# Supplementary Note: Successive Residue Replacements in a Minibinder for a DUF6884 Domain-Containing Protein

The target was the DUF6884 domain-containing protein from *Capnocytophaga* sp. oral taxon 336, and the binder was a 75-residue minibinder.

Target sequence: MNCKMRTIVLISCASQKEDSKMEAEKIYKSTLFKKSLAYAKKLKPDAIYILSALHHLLPLDRVTAPYNLTLNTMSKKERTEWGKKVVEQLKQVANLEKDTFVVLAGENYLTPIQSHLKHLELPLKGMKIGERLQFLTNKTA

Starting binder sequence: DQESDFQEFLKIFMQMVREQMKKGGASDESIREEFKDVLEEFFEEEGGFTQQQREARKEAAMKELEAALAELAKQ

The two are predicted to dock like this:
């Protein structure tokens, strides 16, 4: 008989941030991030983490200072090293073999980590940014 | 190509914005700020635009938004 697996949602960060430190879930100005977070909460997962370019795996309630770093401007080598750090942090808070990971992220944040996640769900797969925005808006209406 | 991708995105996005306007509940300023934010996110993800190209396209998109807001205000 199968045990209930944990469901963990990972949301990529955004480059545009508020001007002062605050809880990580509030610091990103991106509409796409905000709608992703709203969708993630509707899934009622066991945990939600932010994939932060600077802080790697970032809990929603961690007070974070604004920063200017994005994977979108990193080299492939830099993204790969970033991904290794994220995976090491995930091992501390999740079971990579049993837990299900729902990833709401663009390709640059997804690619460095996806091969390490045994049970992966990609609700936004194949969607360009306009399609992702439309999907998330419809799902959180 | 870059221009085709931008126009396709903007078509989808403007449709969503017009639907939000008809529902009501958001101020014009809130709509403008969200619109600017989404435009910035598009260019951040889509490489290959120079800064001059980004600014020109953002300006054109904002004119579309203002026209839509003005049209709604006449109703």
């Amino acid at each position: 008989m199968n045990c209930k697996m944990r469901t963990i949602v990972l949301i990529s960060c955004a480059s545009q941030k508020e001007d002062s430190k605050m809880e990580a879930e509030k610091i990103y100005k991106s509409t796409l991030f905000k709608k992703s977070l709203a969708y993630a909460k509707k899934l009622k997962p066991d945990a939600i983490y932010i994939l932060s370019a600077l802080h790697h795996l970032l809990p929603l309630d961690r007070v974070t200072a604004p920063y200017n770093l994005t994977l979108n401007t990193m080299s492939k080598k830099e993204r790969t090293e970033w991904g290794k750090k994220v995976v090491e942090q995930l091992k501390q808070v999740a079971n990579l073999e049993k837990d299900t990971f729902v990833v709401l992220a663009g390709e640059n944040y997804l690619t460095p980590i996806q091969s390490h996640l045994k049970h992966l769900e990609l609700p936004l797969k194949g969607m360009k940014i306009g399609e992702r925005l439309q999907f998330l808006t419809n799902k959180t209406a | 190509d870059q221009e085709s991708d931008f126009q396709e995105f903007l078509k989808i996005f403007m449709q969503m914005v017009r639907e939000q306007m008809k529902k009501g509940g958001a101020s014009d300023e809130s709509i403008r700020e969200e619109f600017k934010d989404v435009l910035e996110e598009f260019f951040e993800e889509e490489g290959g635009f120079t800064q001059q190209q980004r600014e020109a396209r953002k300006e054109a998109a904002m004119k579309e938004l203002e026209a839509a807001l003005a049209e709604l205000a006449k109703q």

Every structure and every binding outcome below was computed; none of these binders was made or measured.

## Binder helix 1 and helix 2 around target Ile129

**Trial 1.** The starting binder served as the first template, the term used here for the best design so far. Probably, F42H left the binder binding the target far less tightly, so the template stayed as it was. In the template, binder Phe42 on helix 2 lay against target Ile129. With histidine there, the modelling gave no reliable placement of the binder, so the new contacts cannot be read. A likely reason is that histidine is smaller and more polar than phenylalanine, and so a poorer partner for a greasy isoleucine.

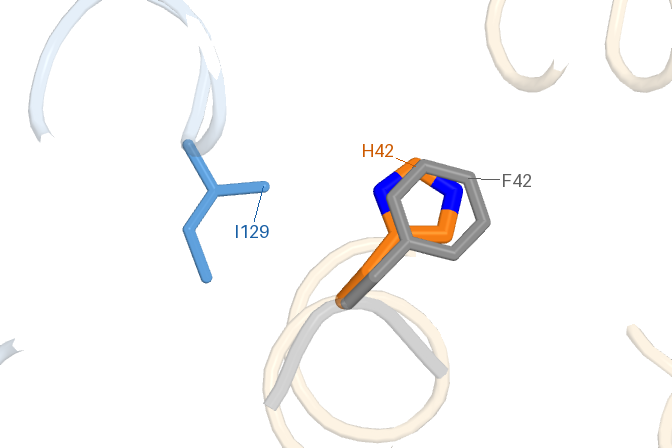
Close-up of F42H beside target Ile129, with the old side chain in gray, the new one in orange and the target residue in blue. These views use one predicted model apiece and draw its polar contacts as dashes; only those that persist from model to model count as bonds in the text.

Trial 2. If S4A was introduced, the predicted verdict for binding was essentially no change, and the template was kept. Binder Ser4, near the start of helix 1, had no steady contact with the target, and neither did the alanine that replaced it. Losing a small hydroxyl group there probably mattered little because the target was out of reach.

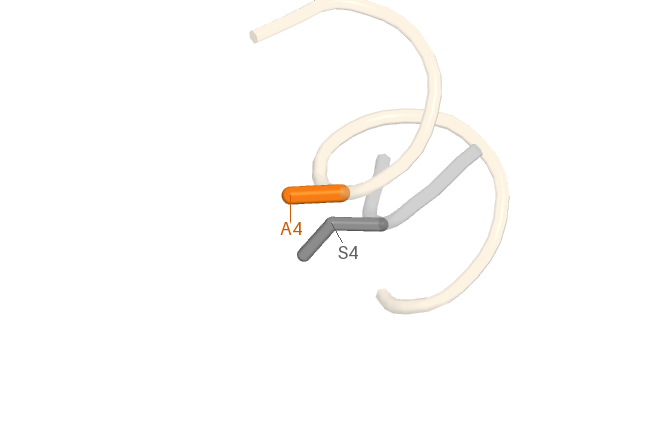
Close-up of S4A, with no target residue close enough to be drawn.

Trial 3. It was F9S that was evaluated, and the resulting binder was predicted to be about as tight a binder of the target as the template, which was retained. Binder Phe9 on helix 1 had rested against target Ile129 and Gly130; the small, polar serine only grazed Gly130. Binder Met16 also lost target Gln134, and binder Phe42 lost Ile129. In exchange, binder Phe13 reached Ile129 and binder Asp5 gained packing against target Lys128, which may have offset the losses.

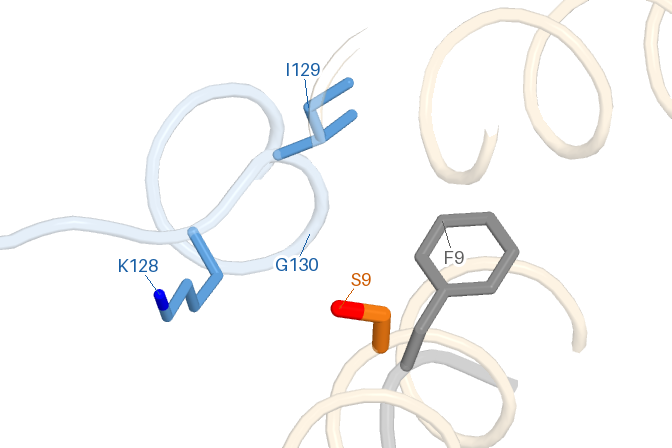
Close-up of F9S near target Lys128, Ile129 and Gly130.

Trial 4. Probably, F9M, E40K and E45L together left the binder binding the target less tightly, and the template was not replaced. Binder Met9 kept Gly130 but not Ile129. On helix 2, binder Glu40 had packed against target Gln16, whereas Lys40 made only marginal contact with Ser15 and Gln16. Binder Glu45 had formed a salt bridge with target Arg132; Leu45 has no charge to do so and made only slight contact with Asn72 and Ile129. That lost charge pairing may have contributed, but the three replacements cannot be separated.

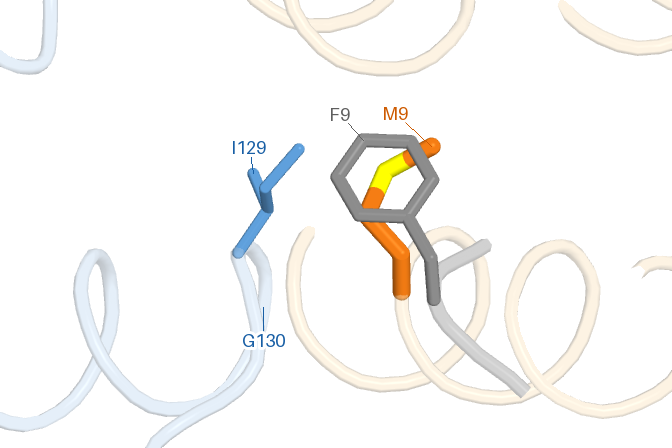
Close-up of F9M near target Ile129 and Gly130.

## Binder position 16 and the middle of helix 2

Trial 5. If M16I was introduced, the predicted verdict for binding was improvement, and the new binder became the template. Binder residue 16, on helix 1, touched target Leu133, Gln134 and Thr137 both before and after. The listed contacts therefore do not explain the gain. Both side chains are greasy, so a difference in shape is one possible cause.

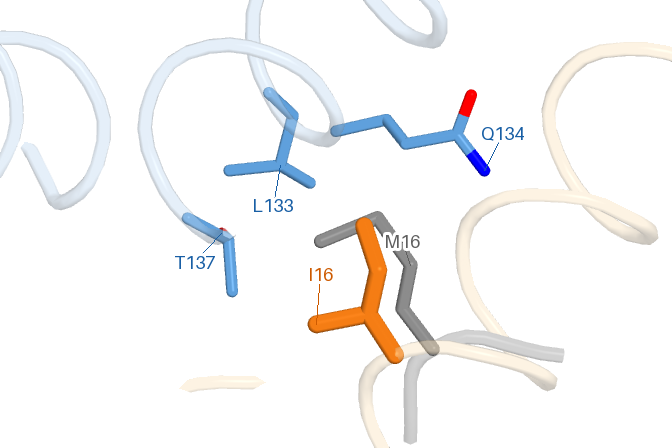
Close-up of M16I against target Leu133, Gln134 and Thr137.

Trial 6. It was the set E34D, E41Q and F42W that was evaluated, and the resulting binder was predicted to be a far looser binder of the target than the template, which stayed in place. The whole modelled pose shifted. Binder Asp34 gained hydrogen bonds to target Thr31 and, through its own backbone, to Gln16. Binder Gln41, however, lost the hydrogen bonds that Glu41 had made to Ser30 and to the backbone of Leu32. Binder Trp42 still met Ile129. The larger tryptophan may have been hard to accommodate, but the shift and the shared changes leave the cause open.

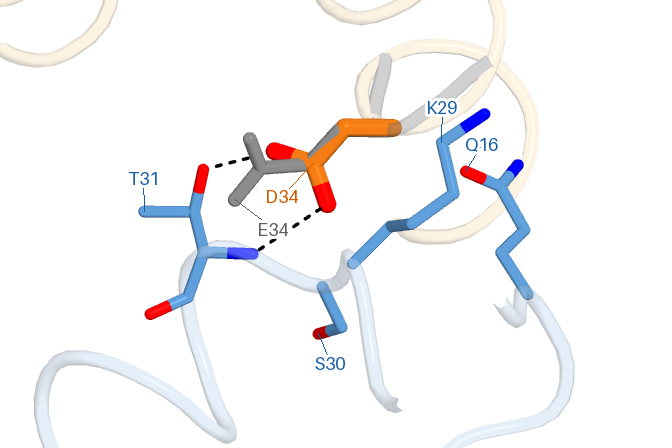
Close-up of E34D near target Gln16, Lys29, Ser30 and Thr31, with the old binder laid onto the new pose.

Trial 7. Probably, E34R, E41Q and F42Y together left the binder binding the target far less tightly, and the template carried on unchanged. Binder Glu34 had packed against target Thr31, which Arg34 merely brushed. Binder Gln41 kept its hydrogen bond to Ser30 but lost the one to the backbone of Leu32. Binder Tyr42 still lay against Ile129. One plausible factor is that arginine put a positive charge near a lysine-bearing stretch of the target, though no single replacement can be blamed.

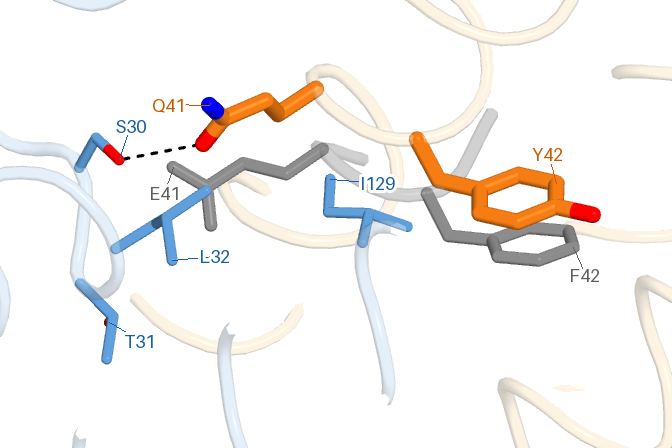
Close-up of E41Q and F42Y near target Ser30, Thr31, Leu32 and Ile129.

Trial 8. If E34R and E45I were introduced, the predicted verdict for binding was severe impairment, and the template was kept. Binder Arg34 had no steady contact with the target, so the packing of Glu34 against Thr31 was gone. Binder Ile45 packed against Ile129 but, being uncharged, could not replace the salt bridge from Glu45 to Arg132. That loss probably contributed, in a share that cannot be told from the share of E34R.

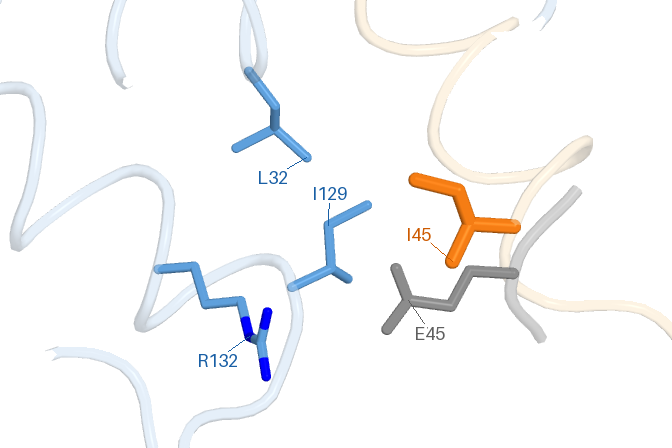
Close-up of E45I near target Leu32, Ile129 and Arg132.

## The acidic side chains and binder position 37

Trial 9. It was D5E that was evaluated, and the resulting binder was predicted to be about as tight a binder of the target as the template, which was retained. Binder Asp5 had formed a salt bridge with target Lys128, and the longer Glu5 formed it too. Keeping the negative charge probably preserved the interaction.

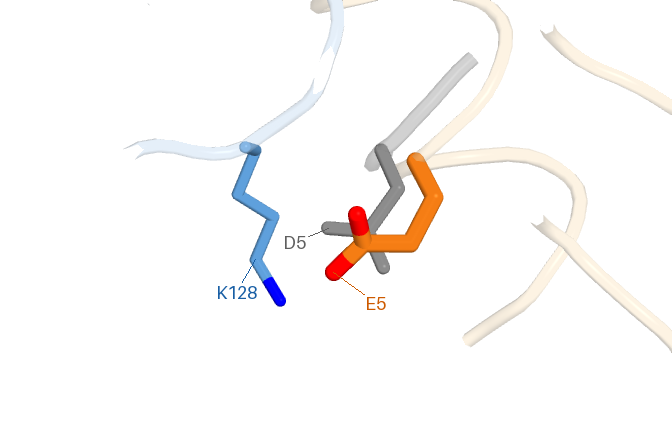
Close-up of D5E near target Lys128.

Trial 10. Probably, E41D left the binder binding the target more tightly, and the new binder became the template. Binder Asp41 kept the hydrogen bonds to target Ser30 and to the backbone of Leu32, and added one to the backbone of Thr31. Elsewhere, binder Glu8 formed a salt bridge with Lys128, binder Glu34 formed one with Lys35, and binder Val38 packed against Leu133. The shorter acid probably suited this spot because it kept its charge while making the extra hydrogen bond.

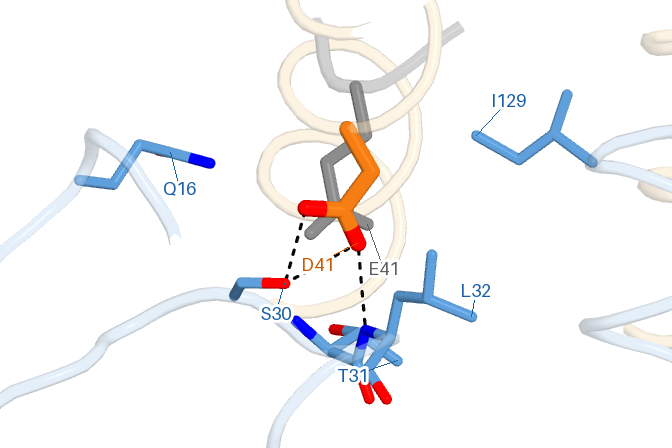
Close-up of E41D near target Gln16, Ser30, Thr31, Leu32 and Ile129.

Trial 11. If Q15M and D37L were introduced, the predicted verdict for binding was essentially no change, and the template remained. Binder residue 15 made only slight contact with target Gln134 before and after. Binder Asp37 had just grazed Gln16, Lys29 and Thr31, while Leu37 settled against Lys29. Binder Val38 lost Leu133, which may have cancelled any benefit from that new contact.

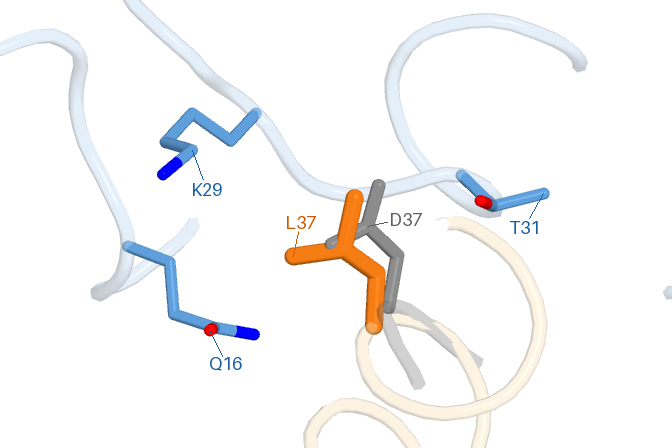
Close-up of D37L near target Gln16, Lys29 and Thr31.

Trial 12. It was I16V that was evaluated, and the resulting binder was predicted to be about as tight a binder of the target as the template, so isoleucine stayed. Binder Ile16 had packed against target Leu133 and Gln134; Val16 met Gln134 and Thr137 instead. The two side chains are similar in shape and greasiness, which probably explains the small effect.

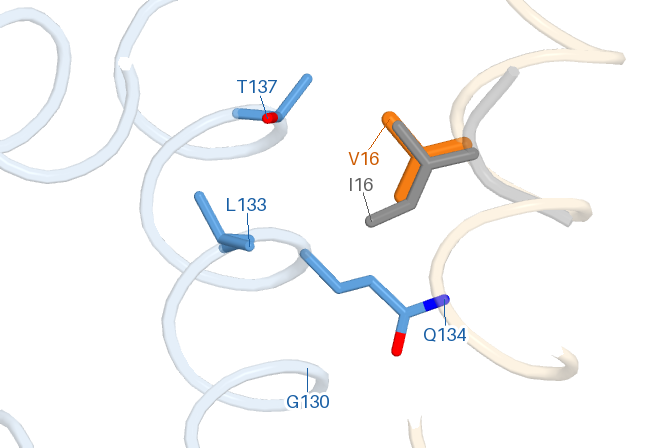
Close-up of I16V near target Gly130, Leu133, Gln134 and Thr137.

Trial 13. Probably, E19K and D37Y together left the binder binding the target more tightly, and the new binder became the template. Binder residue 19 had no steady target contact with either side chain. Binder Tyr37 packed against target Gln16 and Lys29 and formed a hydrogen bond to Lys29, where Asp37 had made only slight contact. The backbone of binder Glu34 also gained a hydrogen bond to Thr31, while Glu45 lost its packing against Ile129. The large, aromatic tyrosine, which can also hydrogen-bond, is the likelier source of the gain, but E19K was not tested alone.

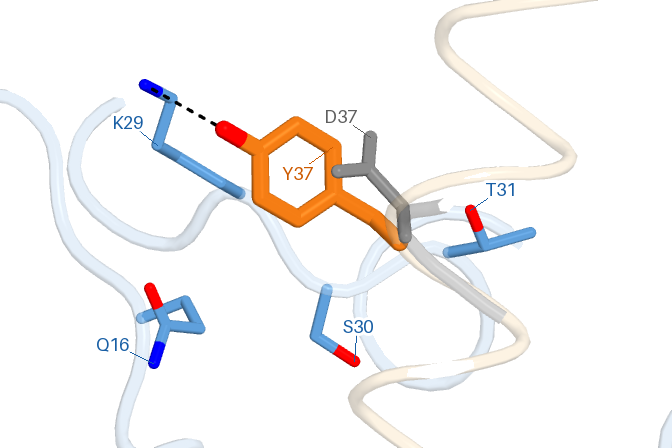
Close-up of D37Y near target Gln16, Lys29, Ser30 and Thr31.

## Around target Ser15 and Lys34

Trial 14. If E44R was introduced, the predicted verdict for binding was severe impairment, and the template was left alone. Binder Glu44 had packed against target Ser15 and hydrogen-bonded to both its side chain and its backbone, while the backbone of Glu44 bonded to Asn72. Arg44 had only marginal contact with Ala14, Ser15, Ser30 and Asn72. Binder Asp41 also lost its packing against Ser30 and its hydrogen bond to the backbone of Thr31. The long, positively charged arginine probably fitted poorly where a shorter acid had been held.

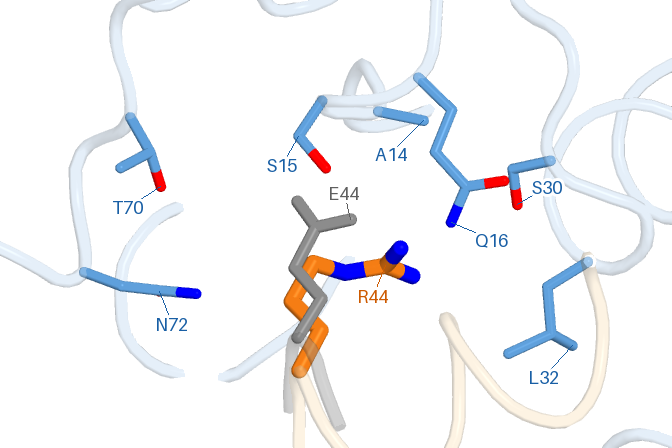
Close-up of E44R near target Ala14, Ser15, Gln16, Ser30, Leu32, Thr70 and Asn72.

Trial 15. It was E33K that was evaluated, and the resulting binder was predicted to be a looser binder of the target than the template, which was kept. Binder Glu33 had only grazed target Lys34, and Lys33 had no steady contact. The backbone hydrogen bond from binder Glu34 to Thr31 disappeared, although binder Phe9 gained Gly130. Swapping a negative charge for a positive one near a target lysine is a likely cause.

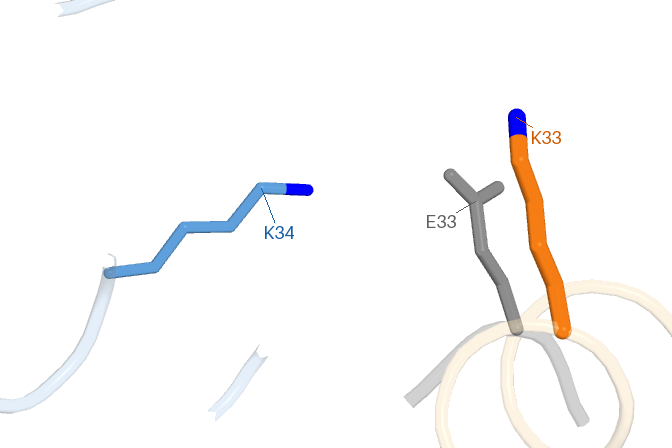
Close-up of E33K near target Lys34.

Trial 16. Probably, F9L, Q15N and E44N together left the binder binding the target more tightly, and the new binder became the template. Binder Leu9 still packed against target Ile129, and Asn15 lost only a slight contact with Gln134. Binder Asn44 kept a hydrogen bond to Ser15 but gave up the others made by Glu44. Elsewhere, binder Asp5 packed against Lys128, Tyr37 reached Ser30, and Ile16 exchanged Gln134 for Thr137, while Glu34 lost its salt bridge with Lys35. These mixed changes do not clearly explain the gain, nor show which replacement produced it.

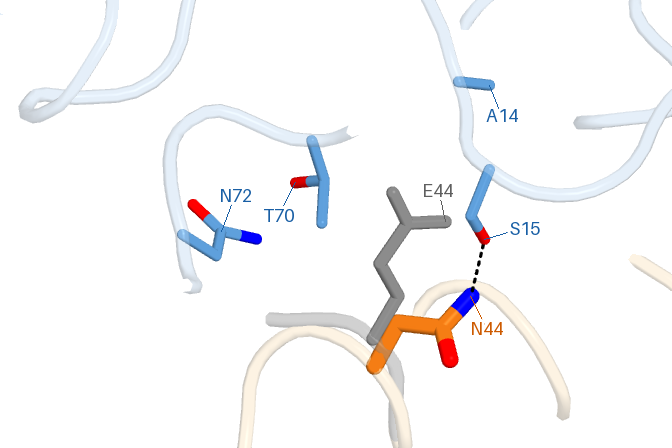
Close-up of E44N near target Ala14, Ser15, Thr70 and Asn72.

## The complete interface

The last template was the best design overall. It combined F9L, Q15N, M16I, E19K, D37Y, E41D and E44N, and was predicted to bind far more tightly than the starting binder.

Final binder sequence: DQESDFQELLKIFMNIVRKQMKKGGASDESIREEFKYVLEDFFNEEGGFTQQQREARKEAAMKELEAALAELAKQ

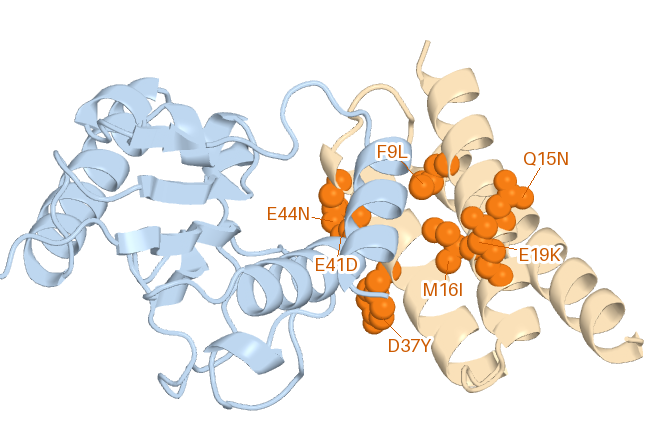
The whole final complex, with the target in pale blue, the binder in pale orange and the side chains that differ from the start shown as orange spheres.

## What this target wants from a binder

The predictions favor a greasy strip on helix 1 facing target Ile129, Gly130, Leu133 and Thr137. At binder position 16, isoleucine was favored over methionine, and valine did about as well as isoleucine. Position 9 was tolerant: serine alone cost little, and leucine appeared in the best design, though only alongside other changes. At position 42 on helix 2, phenylalanine is the safest choice. Histidine alone was predicted to be very harmful, while tryptophan and tyrosine were tried only in combinations that fared badly.

Acidic side chains are favored where they meet the target's polar and basic groups. Aspartate at position 41 suited Ser30 and the backbone of Thr31 and Leu32, and either acid at position 5 served Lys128. Glutamate at position 45 is worth keeping for Arg132, although its losses were never tested alone. Tyrosine at position 37 looks promising beside Gln16 and Lys29, with the caveat that it arrived together with E19K. Position 44, beside Ser15, accepted glutamate or, in combination, asparagine.

The clearest thing to avoid is added positive charge along helix 2: lysine at position 33 and arginine at position 44 were each predicted to weaken binding on their own, and arginine at position 34 appeared only in combinations that did the same.